# Design review: a nanobody against a Halobacteriales transcriptional regulator

A tyrosine, the only aromatic residue of the site, sits in a loop beside helices rich in aspartate and glutamate. This surface belongs to the target, a transcriptional regulator from Halobacteriales, and the binder is a 119-residue nanobody.

Target sequence: MIDGVEEEVDMLDRHLEVLQMVVNNEPIGIVKMSNELGYDHHEIRYSLRILEEENLIEPTQQGAITTDETEAFIENWDEQIDDVRTRLTAMKIGE

Starting nanobody: QVQLQESGGGLVQAGGSLRLSCAASGTNIGYIIMGWYRQAPGKQREWVAGINRVGDTIYADFVKGRFTISRDNAKNTVFLQMNSLKPEDTAVYYCNRLGSKSRLNENPWGKGTQVTVSS

The two are predicted to dock like this:
């Protein structure tokens, strides 16, 4: 049960790592992201697809770039994480 | 390939200090959340401290106030300053990215660095 949640958190972290790589290096391709982050190409490609579906990146011939929605997402991200942290803390049932 | 090399351990008396280093290659620690872990004989590896890409730090309850994690992105290196050491801190210390048990089981690990705290 909890292992599945932890795996989803791992994947979220990878998506954010890939997003930050694009923000700081755009345009950037899969090979460079794989080398810098230590993920396989298929993992990078999956994260890019998720980020594209969220309209946070888009593909170009020269690599992935951010969109005009990316800055607002990043500015609001800490609050969204704090909300989730609060919900998870409320789920404790021991003692 | 990601490679991690821990160093700086040793034998120290209770109350003493050590500074651990972790040199990484094959990954850029500036973009990932790095952490320190430790494993005492007969126990599972446990998380000790973490540092995110903007420098925010977090610590396990048992080490808060005594240890300080830091990093030098230019050298691709993470550090753990350990003060006020106790015998229960005796363990092999490892660095790695933060992650679930599943993710970390698939990641490469360094050999670790032994910390031994005598009473």
């Amino acid at each position: 049960m909890i292992d599945g949640v932890e795996e989803e958190v791992d994947m979220l972290d990878r998506h954010l790592e890939v997003l930050q790589m694009v923000v700081n290096n755009e345009p950037i391709g899969i090979v460079k992201m794989s080398n810098e982050l230590g993920y396989d190409h298929h993992e990078i490609r999956y994260s890019l697809r998720i980020l594209e579906e969220e309209n946070l990146i888009e593909p170009t011939q020269q690599g992935a770039i951010t969109t005009d929605e990316t800055e607002a997402f990043i500015e609001n991200w800490d609050e969204q994480i704090d909300d989730v942290r609060t919900r998870l803390t409320a789920m404790k049932i021991g003692e | 390939q990601v490679q991690l090399q821990e160093s700086g351990g040793g034998l120290v008396q209770a109350g003493g200090s050590l500074r651990l280093s972790c040199a990484a290659s094959g990954t850029n620690i500036g973009y990932i959340i790095m952490g320190w872990y430790r494993q005492a004989p007969g126990k599972q590896r446990e998380w000790v401290a973490g540092i995110n890409r903007v420098g925010d730090t977090i610590y396990a309850d048992f080490v808060k106030g005594r240890f300080t994690i830091s990093r030098d992105n230019a050298k691709n290196t993470v550090f753990l300053q350990m003060n006020s050491l106790k015998p229960e801190d005796t363990a092999v210390y490892y660095c790695n990215r933060l992650g679930s048990k599943s993710r970390l089981n698939e990641n490469p690990w360094g050999k670790g660095t032994q910390v031994t705290v005598s009473s």

All structures are computer models, and all binding effects are predicted from them rather than measured. Numbering runs sequentially along each chain, with no antibody scheme. Each round edits the baseline, the best design so far.

At the start, the binder's CDR1 loop lies against target Glu36 and Leu37 and the helix running from Glu17 to Asn25. In CDR2, Arg53 rests on target Gln20. In CDR3, Arg97 and Arg103 both reach target Glu17 and that tyrosine, Tyr39.

## Round 1

Gly26Ser and Ile32His, both in CDR1, are predicted to improve binding. Where Ile32 only rests against target Glu17, histidine hydrogen-bonds to it, leans on target Leu37 and bonds to that residue's backbone. A polar side chain plausibly suits this spot better, although the edits are not tested separately.

Ser26, like the glycine, only grazes the target, and binder Thr27 loses its bonds to the target backbone. The variant becomes the baseline.

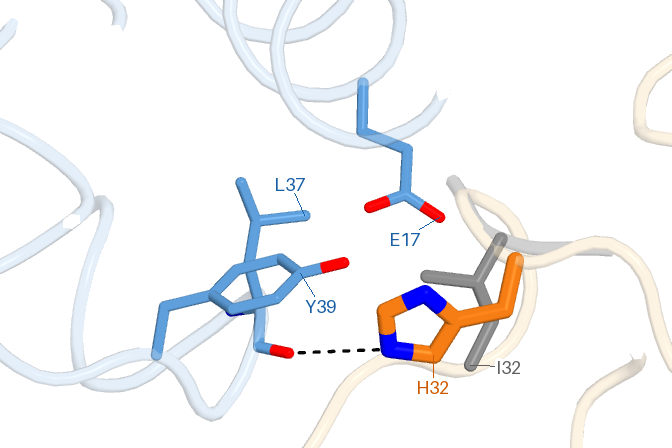
Ile32His beside target Glu17, Leu37 and Tyr39, with the old side chain gray, the new one orange and target residues blue. Each close-up shows one of several predicted models, with close polar atoms joined by dashes; a bond that most other predictions lack is treated as absent in the text.

## Round 2

The Tyr31His substitution in CDR1 sharply reduces predicted affinity, and the variant cannot be placed reliably on the target. Binder Tyr31 lies across target Gln20, Met21 and Leu37 while hydrogen-bonding to Asn24 and Asn25. The smaller histidine ring probably cannot cover that surface and still reach the asparagines. The baseline stands.

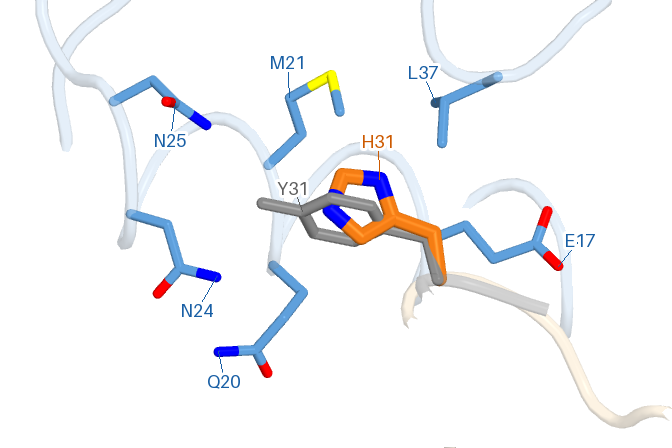
Tyr31His, overlaid on the earlier pose, near target Gln20, Met21, Asn24, Asn25 and Leu37.

## Round 3

Asn28Leu, His32Arg, Ile58Leu and Asn107Gly together have a favorable computed effect on binding. Arg32 forms a salt bridge with target Glu17, keeps the bond to the Leu37 backbone, and adds packing and hydrogen bonding with Tyr39. Leu28 trades a backbone bond with target Glu36 for nonpolar contact with Leu37, while binder Ser26 and Thr27 pick up bonds to that glutamate.

Binder positions 58 in CDR2 and 107 in CDR3 make no lasting contact before or after, so the CDR1 pair is the likelier source of the gain. All four edits carry forward.

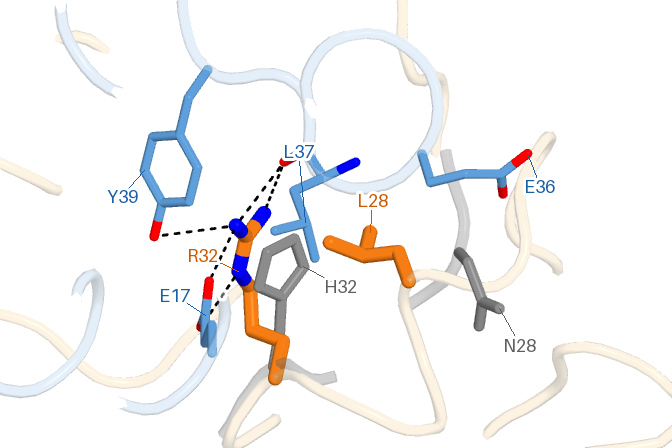
His32Arg and Asn28Leu with target Glu17, Glu36, Leu37 and Tyr39.

## Round 4

Consider Ser100Leu and Arg103Met in CDR3, which leave modelled binding about the same. Leu100 gives up serine's hydrogen bonds to target Asp10, stays against Glu6 and adds contact with Val9. Met103 rests on target Asp10, as the arginine does in this baseline. The new nonpolar contact may offset the lost bonds. Neither edit is kept.

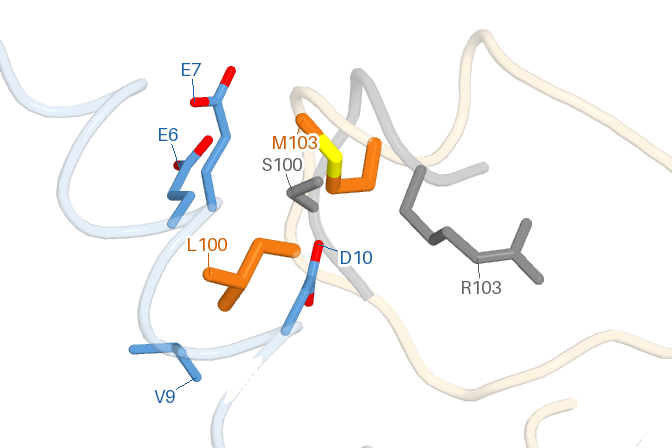
Ser100Leu and Arg103Met with target Glu6, Glu7, Val9 and Asp10.

## Round 5

With Arg53Glu and Ser100Leu in place, the target is predicted to be engaged far worse than by the baseline, and no dependable pose emerges. Binder Arg53 by now forms salt bridges with target Asp13 and Glu17, so a glutamate would face like charges. Since Ser100Leu is tolerated in round 4, the charge reversal is the main suspect. Both edits are dropped.

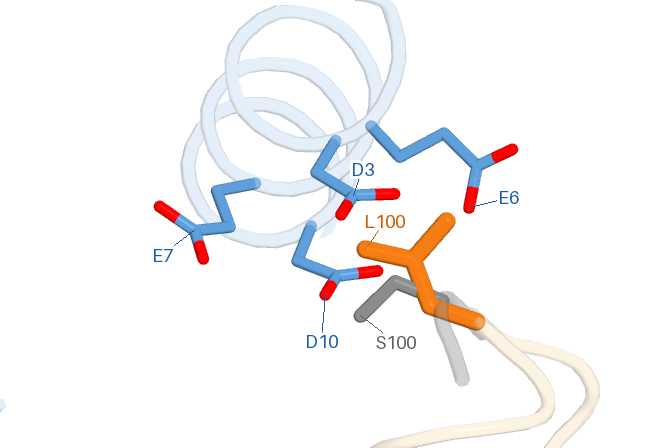
Ser100Leu, superimposed on the earlier pose, near target Asp3, Glu6, Glu7 and Asp10.

## Round 6

The outcome of Tyr31Asn with Gly99Lys is a large loss of predicted binding, with the binder's position left uncertain. Asparagine can hydrogen-bond but lacks the ring that covers target Met21 and Leu37. In CDR3, Gly99 only brushes target Asp10. A lysine there might seem to suit the acid, but its own effect cannot be separated out. The baseline is unchanged.

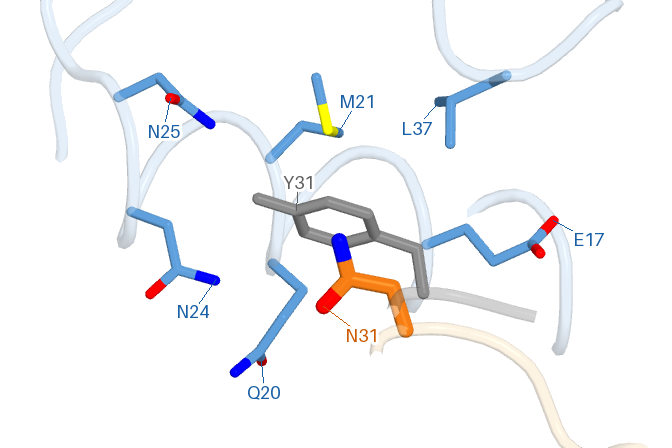
Tyr31Asn among target Gln20, Met21, Asn24, Asn25 and Leu37.

## Round 7

What Ile33Tyr does to computed binding is reduce it greatly, leaving no convincing complex. Ile33 in CDR1 makes only glancing contact with target Asp13 and Glu17, so lost contacts do not explain the result. The larger ring may crowd the nearby binder arginines or distort its own loop. Isoleucine stays.

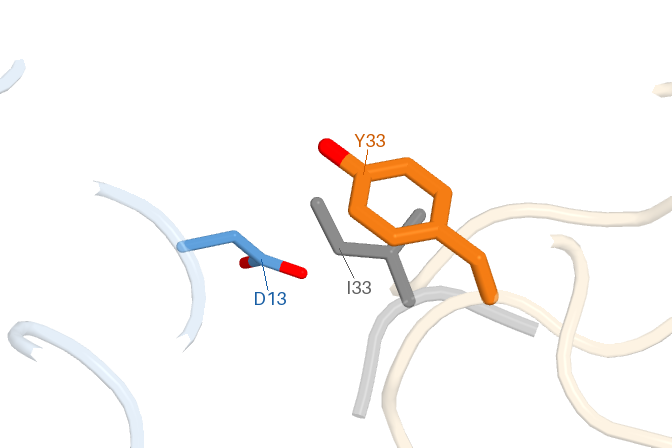
Ile33Tyr next to target Asp13.

## Round 8

The Ser26His and Ser100Asn substitutions greatly lower expected affinity, and the model settles on no clear pose. In the baseline, Ser26 sits against target Glu36 and bonds to its backbone, while Ser100 bonds to target Asp10. Larger side chains may fit poorly at either end of the interface, but the blame cannot be assigned. Both serines remain.

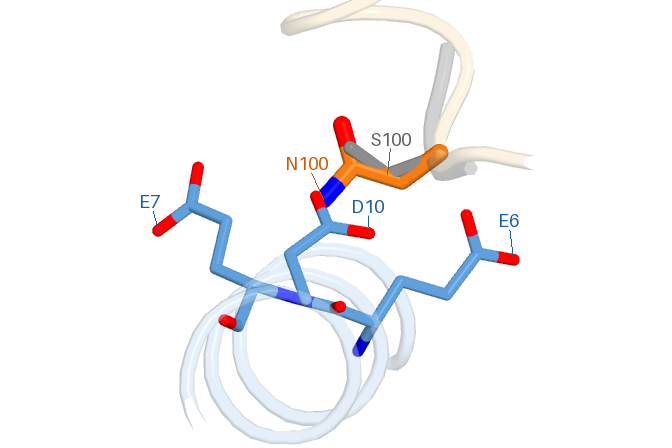
Ser100Asn, laid over the earlier pose, near target Glu6, Glu7 and Asp10.

## Round 9

For Arg32Leu, Ile33Ser, Ser102Asp and Arg103Asn, the predicted effect on binding is strongly unfavorable, with no trustworthy placement. Leucine cannot reproduce Arg32's salt bridge to target Glu17 or its hydrogen bonds. The set also removes the arginine beside target Asp10 and adds an acid at binder position 102, which has no steady contact. That shift in charge probably suits this acidic site badly, though no single edit is isolated. None is kept.

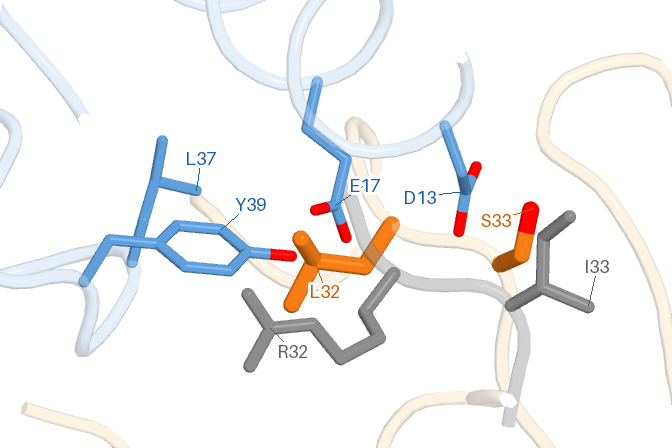
Arg32Leu and Ile33Ser with target Asp13, Glu17, Leu37 and Tyr39.

## Round 10

Consider Gly99Gln in CDR3, which helps modelled binding. Glycine skims target Asp10 and glutamine holds no steady contact, so the benefit appears indirect. Binder Ser100 moves its hydrogen bonding from target Asp10 to Glu6, and that glutamate also gains a bond from binder Ser102 and contact with Arg103. Replacing a flexible glycine may favor a different loop shape. This variant becomes the baseline.

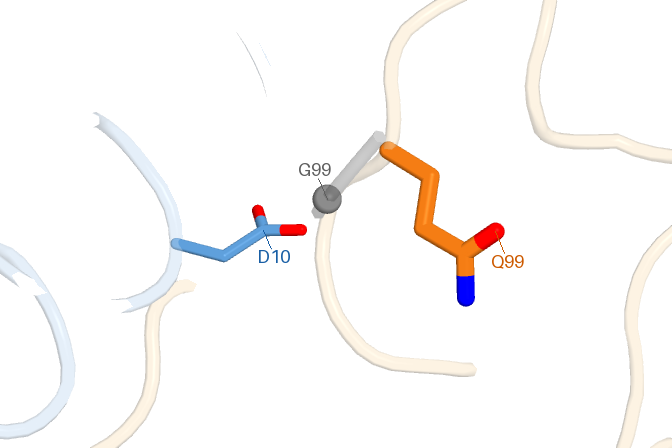
Gly99Gln near target Asp10.

## Round 11

With Ser26Phe, Arg53Ile, Arg97His and Arg103Tyr in place, predicted binding is far worse than the baseline's, and no credible pose remains. Each replaced arginine forms salt bridges: Arg53 with target Asp13, Arg97 with target Asp13 and Glu17, and Arg103 with target Glu6 and Asp10. Losing them is a likely cause, although phenylalanine could also crowd target Glu36. The set is discarded.

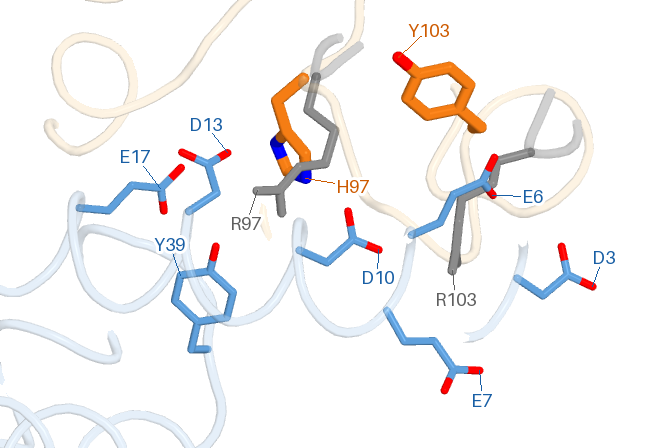
Arg103Tyr and Arg97His, overlaid on the earlier pose, near target Glu6, Asp10, Asp13, Glu17 and Tyr39.

## Round 12

The outcome of Ser26Val, Ile33Leu, Arg53Glu and Arg103Ser is a steep loss of computed binding, without a reliable complex. Glu53 would put a negative charge beside target Asp13, and Ser103 cannot form salt bridges with target Glu6 and Asp10. Val26 lacks serine's hydroxyl, and Leu33 reshapes a position that is sensitive in round 7. Any of these could contribute, and the baseline holds.

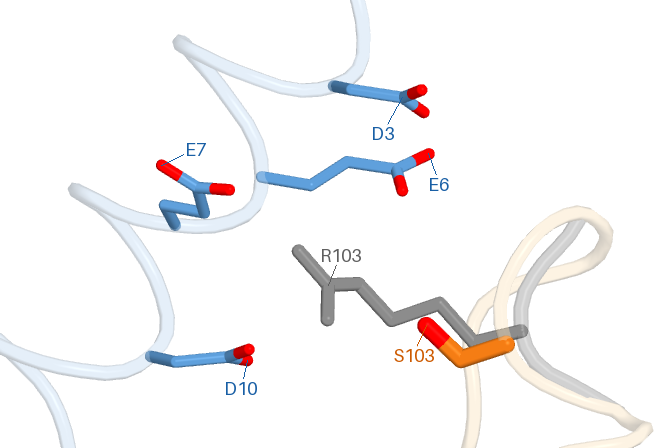
Arg103Ser, superimposed on the earlier pose, near target Asp3, Glu6, Glu7 and Asp10.

## Round 13

Ser26Thr and Ile33Pro are expected to reduce binding severely, and the variant finds no settled position. Threonine keeps a hydroxyl but adds a methyl group near target Glu36. Proline removes a backbone hydrogen-bond donor and constrains the chain right beside binder Arg32. Proline seems the more disruptive change, but the pair leaves that unproven. Neither carries forward.

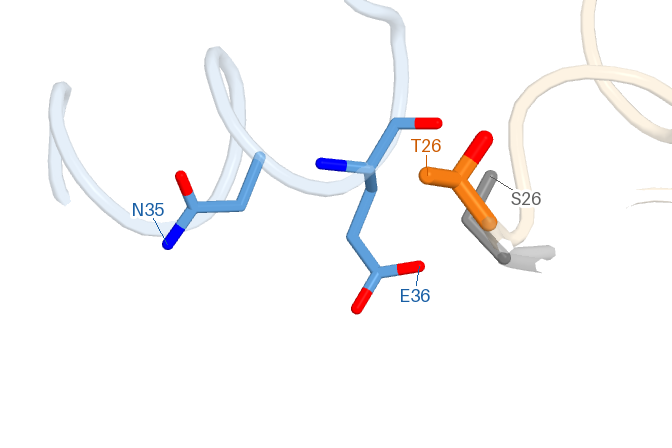
Ser26Thr, laid over the earlier pose, beside target Asn35 and Glu36.

## Round 14

The Arg32Asn substitution greatly reduces predicted affinity. Asparagine still touches target Glu17 and hydrogen-bonds to it, but the salt bridge goes, along with the links to target Leu37 and Tyr39. Binder Arg97 gains contacts with those loop residues while losing its salt bridge to target Asp13, and binder Ser100 and Ser102 release target Glu6.

This lone edit suggests that hydrogen bonding is not enough at position 32, where arginine's length and charge both seem useful. Arg32 stays.

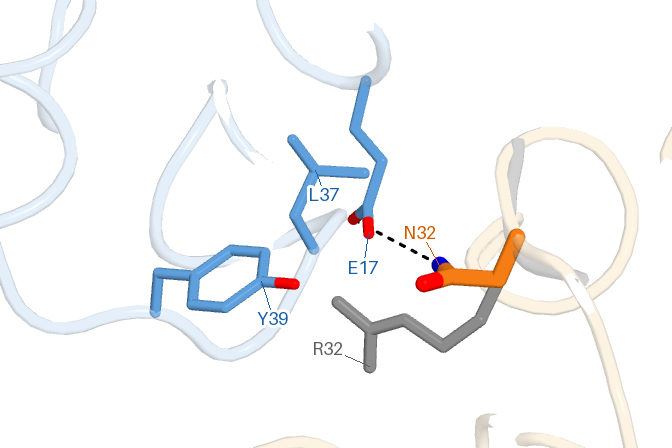
Arg32Asn with target Glu17, Leu37 and Tyr39.

## Round 15

For Thr27Asn and Tyr31Gln, the computed effect on binding is highly unfavorable, and the pose is unresolved. Binder Thr27 nestles against target Glu36 and hydrogen-bonds to it, an arrangement asparagine may disturb. Glutamine at position 31 offers polarity without a flat ring, which fits the earlier losses there. Both edits are set aside.

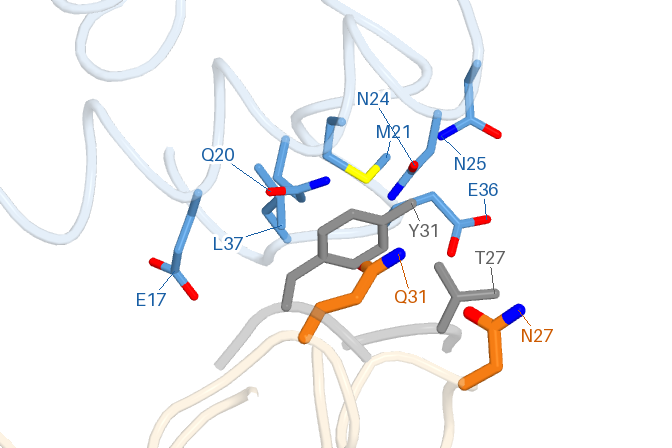
Tyr31Gln and Thr27Asn with target Gln20, Met21, Asn24, Asn25, Glu36 and Leu37.

## Round 16

Consider Tyr31Leu, which badly hurts predicted binding and yields no dependable pose. Leucine could offer nonpolar surface to target Met21 and Leu37, but it is shorter than tyrosine and its side chain cannot hydrogen-bond to target Asn24 or Asn25. Hydrophobicity alone appears insufficient, and Tyr31 stays.

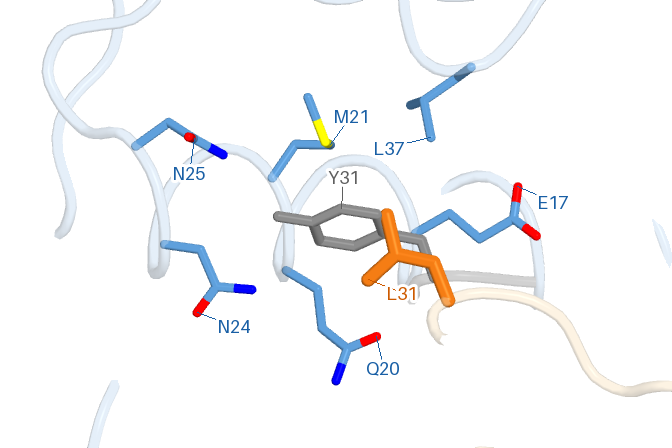
Tyr31Leu among target Gln20, Met21, Asn24, Asn25 and Leu37.

## The resulting design

The best design is the round 10 variant, predicted to bind far better than the start and modelled with a confident interface. It carries Gly26Ser, Asn28Leu, Ile32Arg, Ile58Leu, Gly99Gln and Asn107Gly.

Final sequence: QVQLQESGGGLVQAGGSLRLSCAASSTLIGYRIMGWYRQAPGKQREWVAGINRVGDTLYADFVKGRFTISRDNAKNTVFLQMNSLKPEDTAVYYCNRLQSKSRLNEGPWGKGTQVTVSS

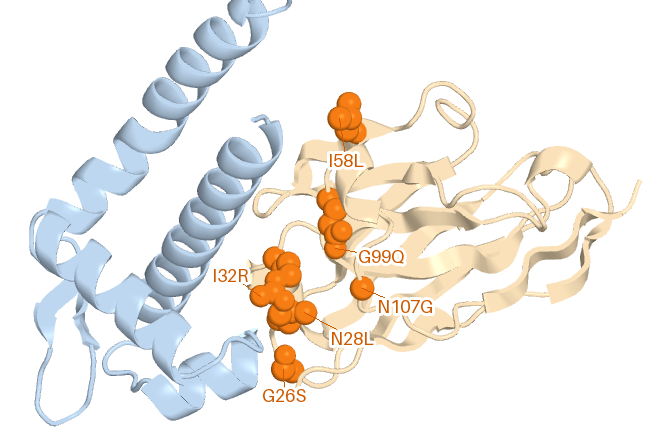
The final complex, with the target pale blue, the binder pale orange and side chains that differ from the start as orange spheres.

## What this target wants

The predictions favor a CDR1 built around Tyr31 and Arg32, each supported by single edits. Position 31 calls for a broad ring over target Gln20, Met21 and Leu37, with hydrogen bonding to Asn24 and Asn25. Position 32 calls for a long, positive side chain linking target Glu17 to Leu37 and Tyr39. Nearby, the best design sets small hydroxyl residues, Ser26 and Thr27, against target Glu36, and nonpolar Leu28 against target Leu37.

Along the acidic helix, the models favor binder Arg53, Arg97 and Arg103, although that evidence comes from combined edits, and methionine at 103 is tolerated in one earlier pairing. They also prefer glutamine to glycine at binder position 99, apparently because it helps Ser100 and Ser102 reach target Glu6.

The predictions argue against smaller substitutes for Tyr31 or Arg32, a bulky ring at position 33, and combinations that strip arginines or add acids opposite this negatively charged surface.